A binder for this site on the type IV secretion protein Rhs, from Pseudomonadota, has a mixed surface to cover. Loops rich in proline and aromatic side chains lie beside a polar stretch of histidine and arginines, so one small helical protein must bury nonpolar groups while finding partners for charges and exposed backbone. All structures here are computed, and every gain or loss in binding is a prediction rather than a measurement.

Target sequence: MFAFERRSLTGGEKDLARVVFGREIDLEAVRIQQAPPAPFAAMVPHRRTIVFSMWRAARDFAETAPAERGWFVHELAHVWQARRGVVLAAAKLRALGREAYDYRWEPGKKLGDYNIEQQAEIARHLYLARVGAPDPAAPSRERLEDVWPIRLNV

Starting minibinder: MTLEELRKFYEKYGKNDPEMKKLMKEKGKEYVEVIKKTDDDNMEEFEAFLKEQAKKMVKIFKKLAKEHGEEDIANGDFDQFL

Predicted starting complex, target first:
Amino acid sequence: MFAFERRSLTGGEKDLARVVFGREIDLEAVRIQQAPPAPFAAMVPHRRTIVFSMWRAARDFAETAPAERGWFVHELAHVWQARRGVVLAAAKLRALGREAYDYRWEPGKKLGDYNIEQQAEIARHLYLARVGAPDPAAPSRERLEDVWPIRLNV
Amino acid sequence: MTLEELRKFYEKYGKNDPEMKKLMKEKGKEYVEVIKKTDDDNMEEFEAFLKEQAKKMVKIFKKLAKEHGEEDIANGDFDQFL
């Protein structure tokens, strides 16, 4: 992407999003914003725009390695959270250097019992498990499915 | 000069540079204030802010590239990235 390019999702990126979020995101409205180095790796400043600092936005995340596809799903979780009324910019800055991205699965814990970055990590881990590239540090797929609230059409 | 070359240069020399670190630290709160003035349908002020930050970063990159003998970066055309 160009240094400040702003684009819609590709078809492959929409398919990535559906793996975890089903129909919970208005995928046609989502935008990717390329950015130079900034004091964040990526962020969703409002509801539907994902800003990637360090010129790290791929032209198509669907064509990237599983790790980068997972990172994209993590940022899409913030789009999903914003749609549900979370104010991301203030929460993200409050979390800088304070909240761990690491989380521990526990029986009976609901997604809302985790902080916003842990929820995004659960989404990333679930994506990777569902596409057959599980993160070795993640909980089992069964545990991820137990905590994840979005049910795909069956 | 490519975005990949700039990104590699930043990772090697820029991210730990005291002037670059100062720029990043001082601008963190400013990002929040600029974002508050925008929304998803009106991002022009945020994009202008990003462009201003890129110009400051280019000055630091040119200085660092000269100090480290990176001629392609030092003499590169940064206008395509602004």

Each variant is compared with its parent, the best design up to that point. Changes are always made in the binder.

## Variant 1: position 40

Changing D to P at position 40 is predicted to weaken binding. The loop aspartate hydrogen-bonds to the backbone of target R47, R48 and T49 and to the T49 side chain, and forms a salt bridge with R48. Proline merely rests against target H46, and binder T38 loses its hydrogen bonds to that histidine. The missing carboxylate is the likely cause, though proline may also distort the loop.

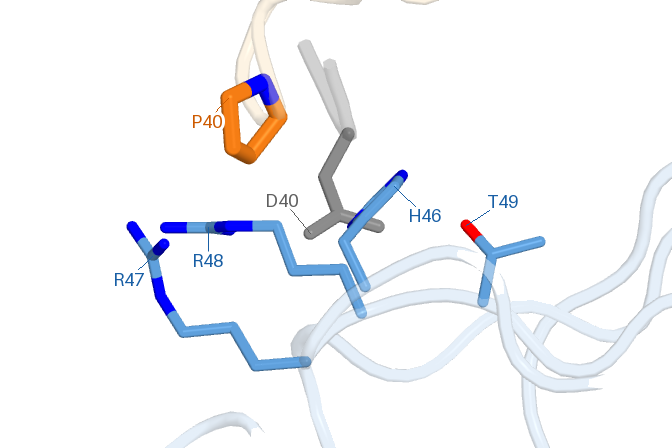
D to P at position 40 near target H46 to T49, with the old side chain gray, the new one orange and target residues blue. Here and below, any dashes link polar atoms that lie close in one sampled model; the description keeps to bonds found in a majority of the models.

## Variant 2: position 81

F to M at position 81 is predicted to be tolerated, and the parent stays. Near the binder's C terminus, a nonpolar contact with target A3 gives way to a hydrogen bond between the two backbones. The ring seems dispensable in this parent.

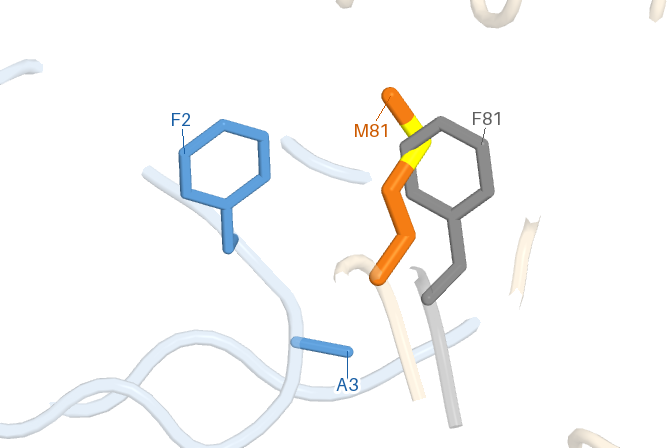
F to M at position 81, with target F2 and A3.

## Variant 3: positions 38 and 40

T to H at position 38, together with D to H at position 40, gives a predicted loss. Binder H38 has no lasting contact where threonine hydrogen-bonded to target H46. Binder H40 reaches that histidine but abandons the aspartate's network with target R47 to T49. A new salt bridge from binder D41 to target R47 apparently cannot compensate, though the two changes cannot be judged separately.

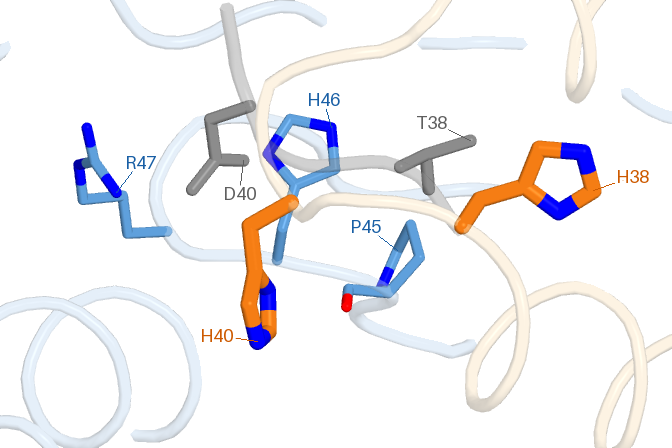
T to H at position 38 and D to H at position 40, with the old binder laid onto the new pose beside target P45, H46 and R47.

## Variant 4: position 10

Replacing Y with E at position 10 brings a large predicted gain, making this the new parent. The tyrosine in helix 1 lay against target P37, whereas glutamate lies along target W55 and forms a salt bridge with R56. The whole pose shifts: binder L3 moves from target F2 to M54, and binder Y31 picks up target M43. The benefit could come from the charge pair, the reseating, or both.

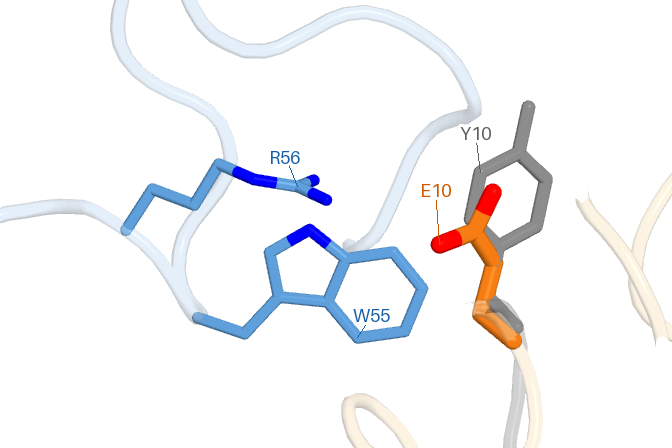
Y to E at position 10, with the old binder laid onto the new pose beside target W55 and R56.

## Variant 5: positions 43 and 46

With M to Q at position 43 and F to Q at position 46, binding is predicted to weaken sharply. In helix 3, the methionine sat against target R6, H46 and T49, and the phenylalanine against target M43 and P45. Binder Q43 only grazes its former partners, while Q46 hydrogen-bonds to target H46. The pose shifts, losing contacts with target M54, W55 and L93. Polar amides probably cannot replace this nonpolar pair, but either change could dominate.

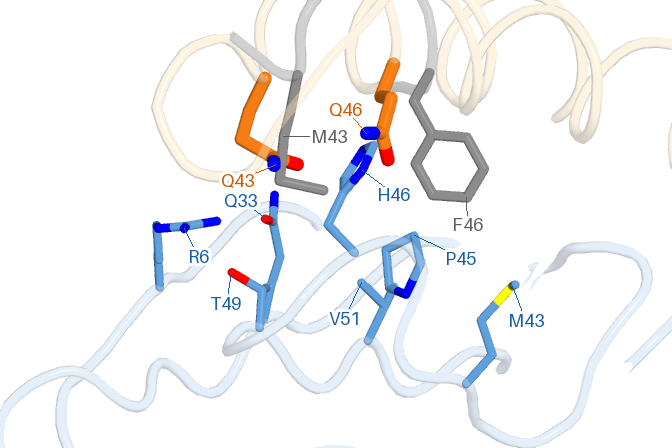
M to Q at position 43 and F to Q at position 46, with target residues including R6, M43, P45, H46 and T49.

## Variant 6: position 10

E to S at position 10 leaves predicted binding about level, so glutamate stays. Serine keeps the contact with target W55 without the salt bridge to R56. This suggests that the earlier gain owed more to removing tyrosine than to pairing charges.

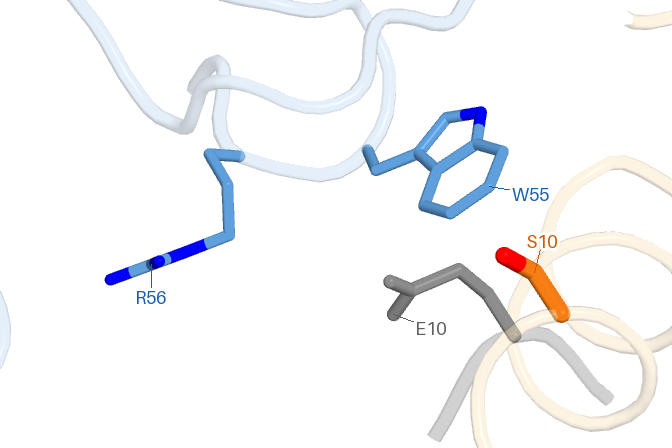
E to S at position 10, with target W55 and R56.

## Variant 7: positions 27 and 35

The combination of K to F at position 27 and I to V at position 35 is predicted to strengthen binding, and both are carried forward. Both lie in helix 2. The lysine had no stable partner, whereas phenylalanine meets target F40 and M43, a natural setting for an aromatic ring. Valine preserves isoleucine's contacts with target P45 and A89 and its backbone hydrogen bond to H46. Elsewhere, binder L3 gains a backbone hydrogen bond to target W55. The new ring is a plausible contributor, but neither change is tested alone.

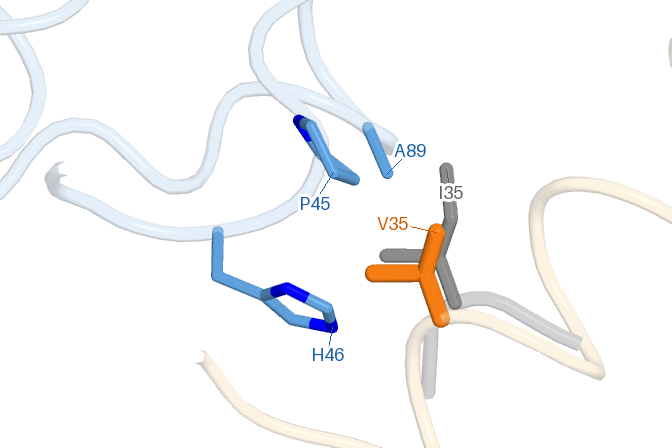
I to V at position 35, with target P45, H46 and A89.

## Variant 8: position 57

A predicted loss follows from M to A at position 57. This helix 3 methionine spans target P37, A38, P39 and W55, while alanine only brushes P39. Binder L3 also loses its hydrogen bond to target W55. Shortening the side chain probably leaves a nonpolar space unfilled.

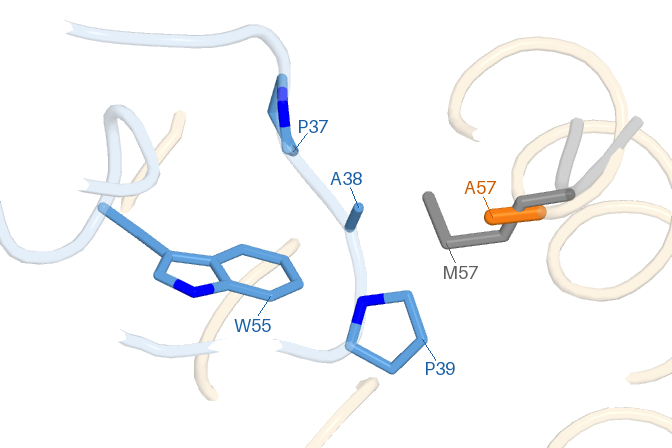
M to A at position 57, with target P37, A38, P39 and W55.

## Variant 9: position 10

E to L at position 10 is predicted to be damaging. Both side chains touch target W55, and in this parent glutamate has no salt bridge to lose. With leucine, however, binder L3 and L6 leave target P37, and binder L82 leaves target P36. Taken with tyrosine and serine, this suggests that a bulky hydrophobic residue here seats the binder less well than a polar one.

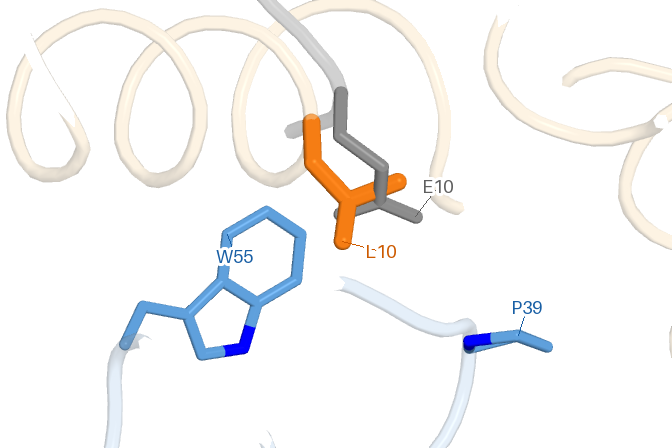
E to L at position 10, with target P39 and W55.

## Variant 10: position 54

Changing A to Y at position 54 is predicted to be advantageous, and this variant becomes the parent. From helix 3, alanine reached only target P36, while tyrosine covers both P36 and P37. Aromatic faces stack well on proline rings, which may explain the gain even as binder M57 gives up target P37, A38 and W55.

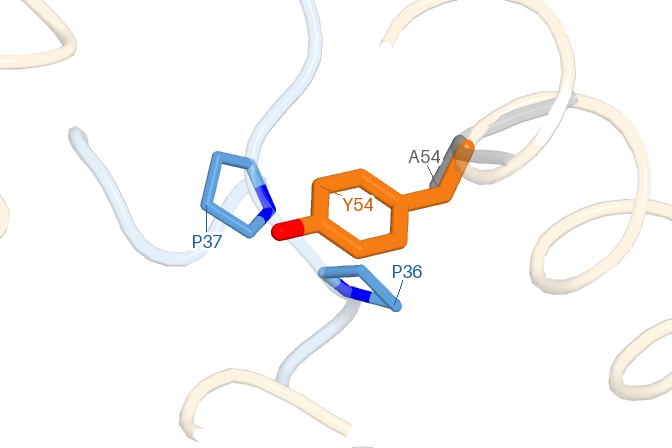
A to Y at position 54, with target P36 and P37.

## Variant 11: positions 7 and 82

R to K at position 7 with L to I at position 82 makes no clear predicted difference, and neither is kept. Lysine lies against target W55 as arginine did, both offering a long aliphatic stem. The terminal residue leaves target P36 for a faint contact with A3, suggesting that it contributes little.

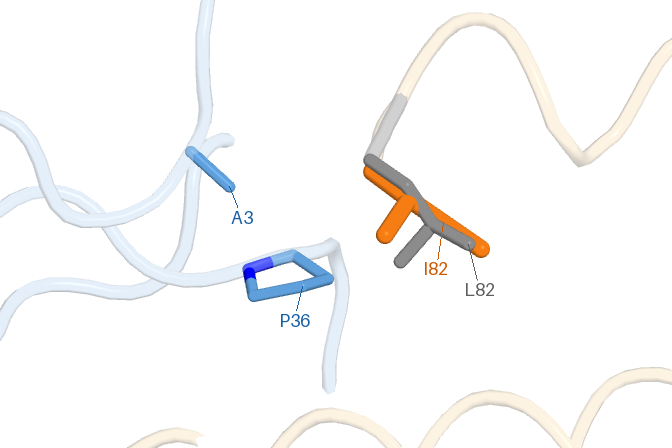
L to I at position 82, with target A3 and P36.

## Variant 12: positions 7 and 47

Pairing R to S at position 7 with E to P at position 47 is predicted to weaken binding. Serine still touches target W55. Proline keeps glutamate's contact with target F4 but not its hydrogen bond to Q33, and binder D40 loses its salt bridge to target R48. Proline may strain helix 3, although the shorter side chain at position 7 could also matter.

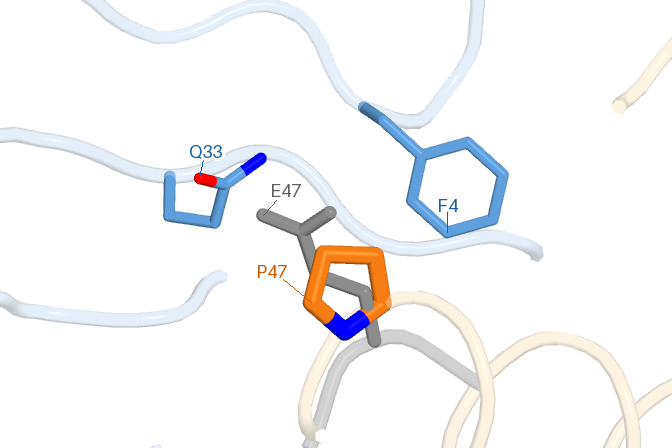
E to P at position 47, with target F4 and Q33.

## Variant 13: positions 28 and 35

G to A at position 28 and V to A at position 35 are together predicted to be tolerated, without displacing the parent. Position 28, in helix 2, loses a marginal contact with target L93. Binder A35 keeps target P45 but loses A89 and the backbone hydrogen bond to H46. New contacts may offset this, including a hydrogen bond from binder Y31 to the backbone of target V44.

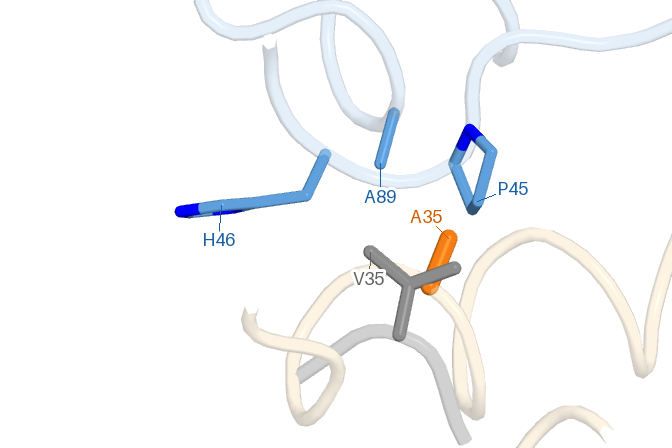
V to A at position 35, made alongside the change at position 28, with target P45, H46 and A89.

## Variant 14: position 3

For L to Y at position 3, the outcome is a predicted loss. Tyrosine retains leucine's contacts with target M54 and W55, including the backbone hydrogen bond, but misses P37. A branched aliphatic side chain may fit among these residues better than a flat ring.

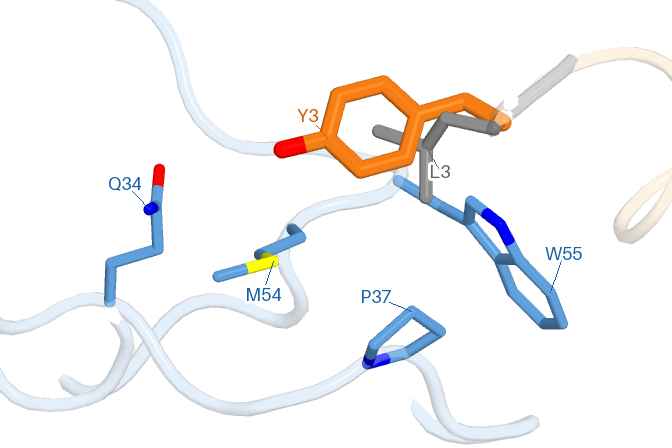
L to Y at position 3, with target Q34, P37, M54 and W55.

## Variant 15: position 35

On its own, V to A at position 35 is predicted to be neutral, so valine remains. The contacts with target A89 and H46 again disappear, while binder Y31 bonds to the backbone of target V44 and binder T38 settles against target P45. Neighbours seem able to compensate. One hydrogen bond from binder T38 to target H46 also goes, with no evident net cost.

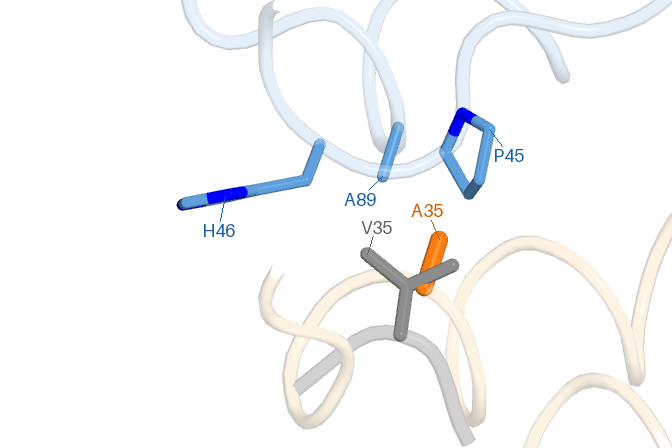
V to A at position 35, with target P45, H46 and A89.

## Variant 16: position 39

D to E at position 39 has little predicted effect and is not adopted. Either acid in this loop position only skims target H46, so the extra length finds no new partner.

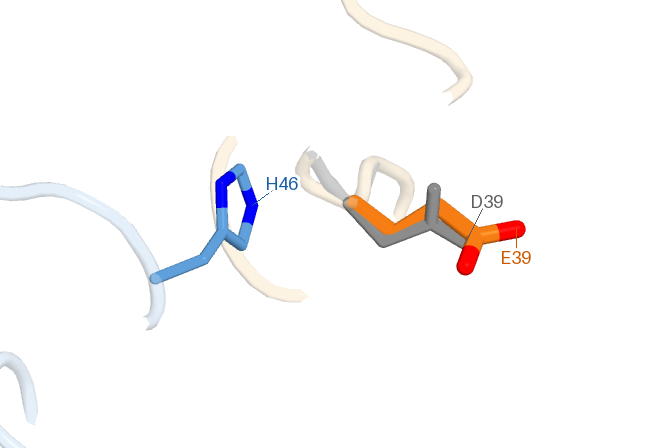
D to E at position 39, with target H46.

## Variant 17: position 39

Predicted binding is essentially unchanged by D to T at position 39, and the parent stands. Threonine makes the same slight contact with target H46, so the charge here appears unnecessary.

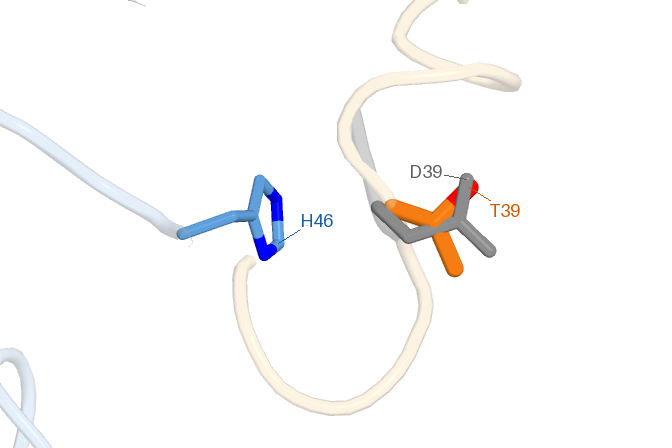
D to T at position 39, with target H46.

## Variant 18: positions 40 and 47

D to Y at position 40 combined with E to V at position 47 is predicted to be damaging. Tyrosine leans on target H46 and R48 but forfeits the aspartate's salt bridge and its hydrogen bonds to target R6 and R47 to T49. Valine keeps target F4 and loses the bond to Q33. The result fits the earlier replacements of binder D40, though position 47 may share responsibility.

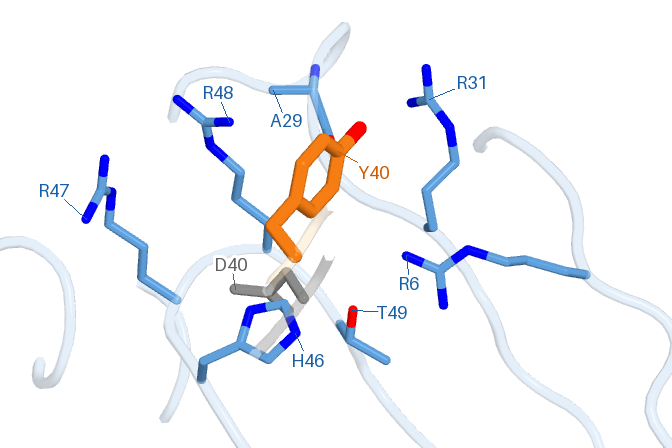
D to Y at position 40, with target residues including R6, H46, R47, R48 and T49.

## Variant 19: position 6

L to M at position 6 yields neither a predicted gain nor a loss, and leucine is retained. In helix 1, both touch target P37 and W55, as expected for nonpolar side chains of similar size. An added contact between binder F61 and target W55 brings no evident benefit.

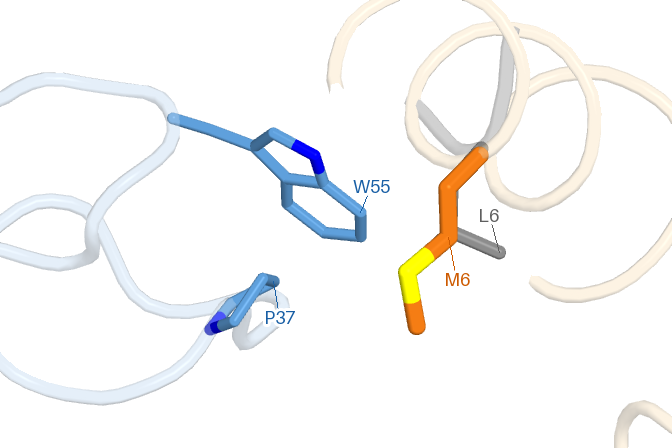
L to M at position 6, with target P37 and W55.

## What the predictions favor

The best design is variant 10, which carries Y to E at position 10, K to F at position 27, I to V at position 35 and A to Y at position 54. Its modelled interface is confident, and it is predicted to bind far better than the starting design.

Final minibinder: MTLEELRKFEEKYGKNDPEMKKLMKEFGKEYVEVVKKTDDDNMEEFEAFLKEQYKKMVKIFKKLAKEHGEEDIANGDFDQFL

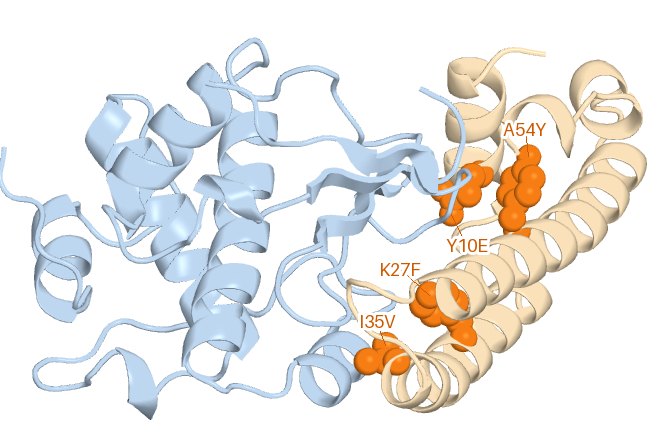
The final complex, with the target pale blue, the binder pale orange and side chains that differ from the start as orange spheres.

The predictions favor a polar anchor supported by well-fitted nonpolar contacts. The anchor is binder D40, whose carboxylate suits the backbone of target R47 to T49 and the charge of R48. Every variant that replaces it brings a predicted loss.

Around target P36, P37 and W55, the models favor tyrosine at binder position 54, leucine at 3, and leucine or methionine at 6. Methionine at 57 is preferred to alanine, at least before Y54 is introduced. Position 10 does best with glutamate or serine. On evidence from paired changes, an aromatic at 27 suits target F40 and M43, positions 43 and 46 are best left hydrophobic, and E47 is worth keeping beside target F4 and Q33. Positions 35, 39 and 81 allow some latitude.

The changes to avoid, by these predictions, are removing the carboxylate at 40, placing tyrosine or leucine at 10, placing tyrosine at 3, making 43 and 46 polar together and, less certainly, putting proline into helix 3.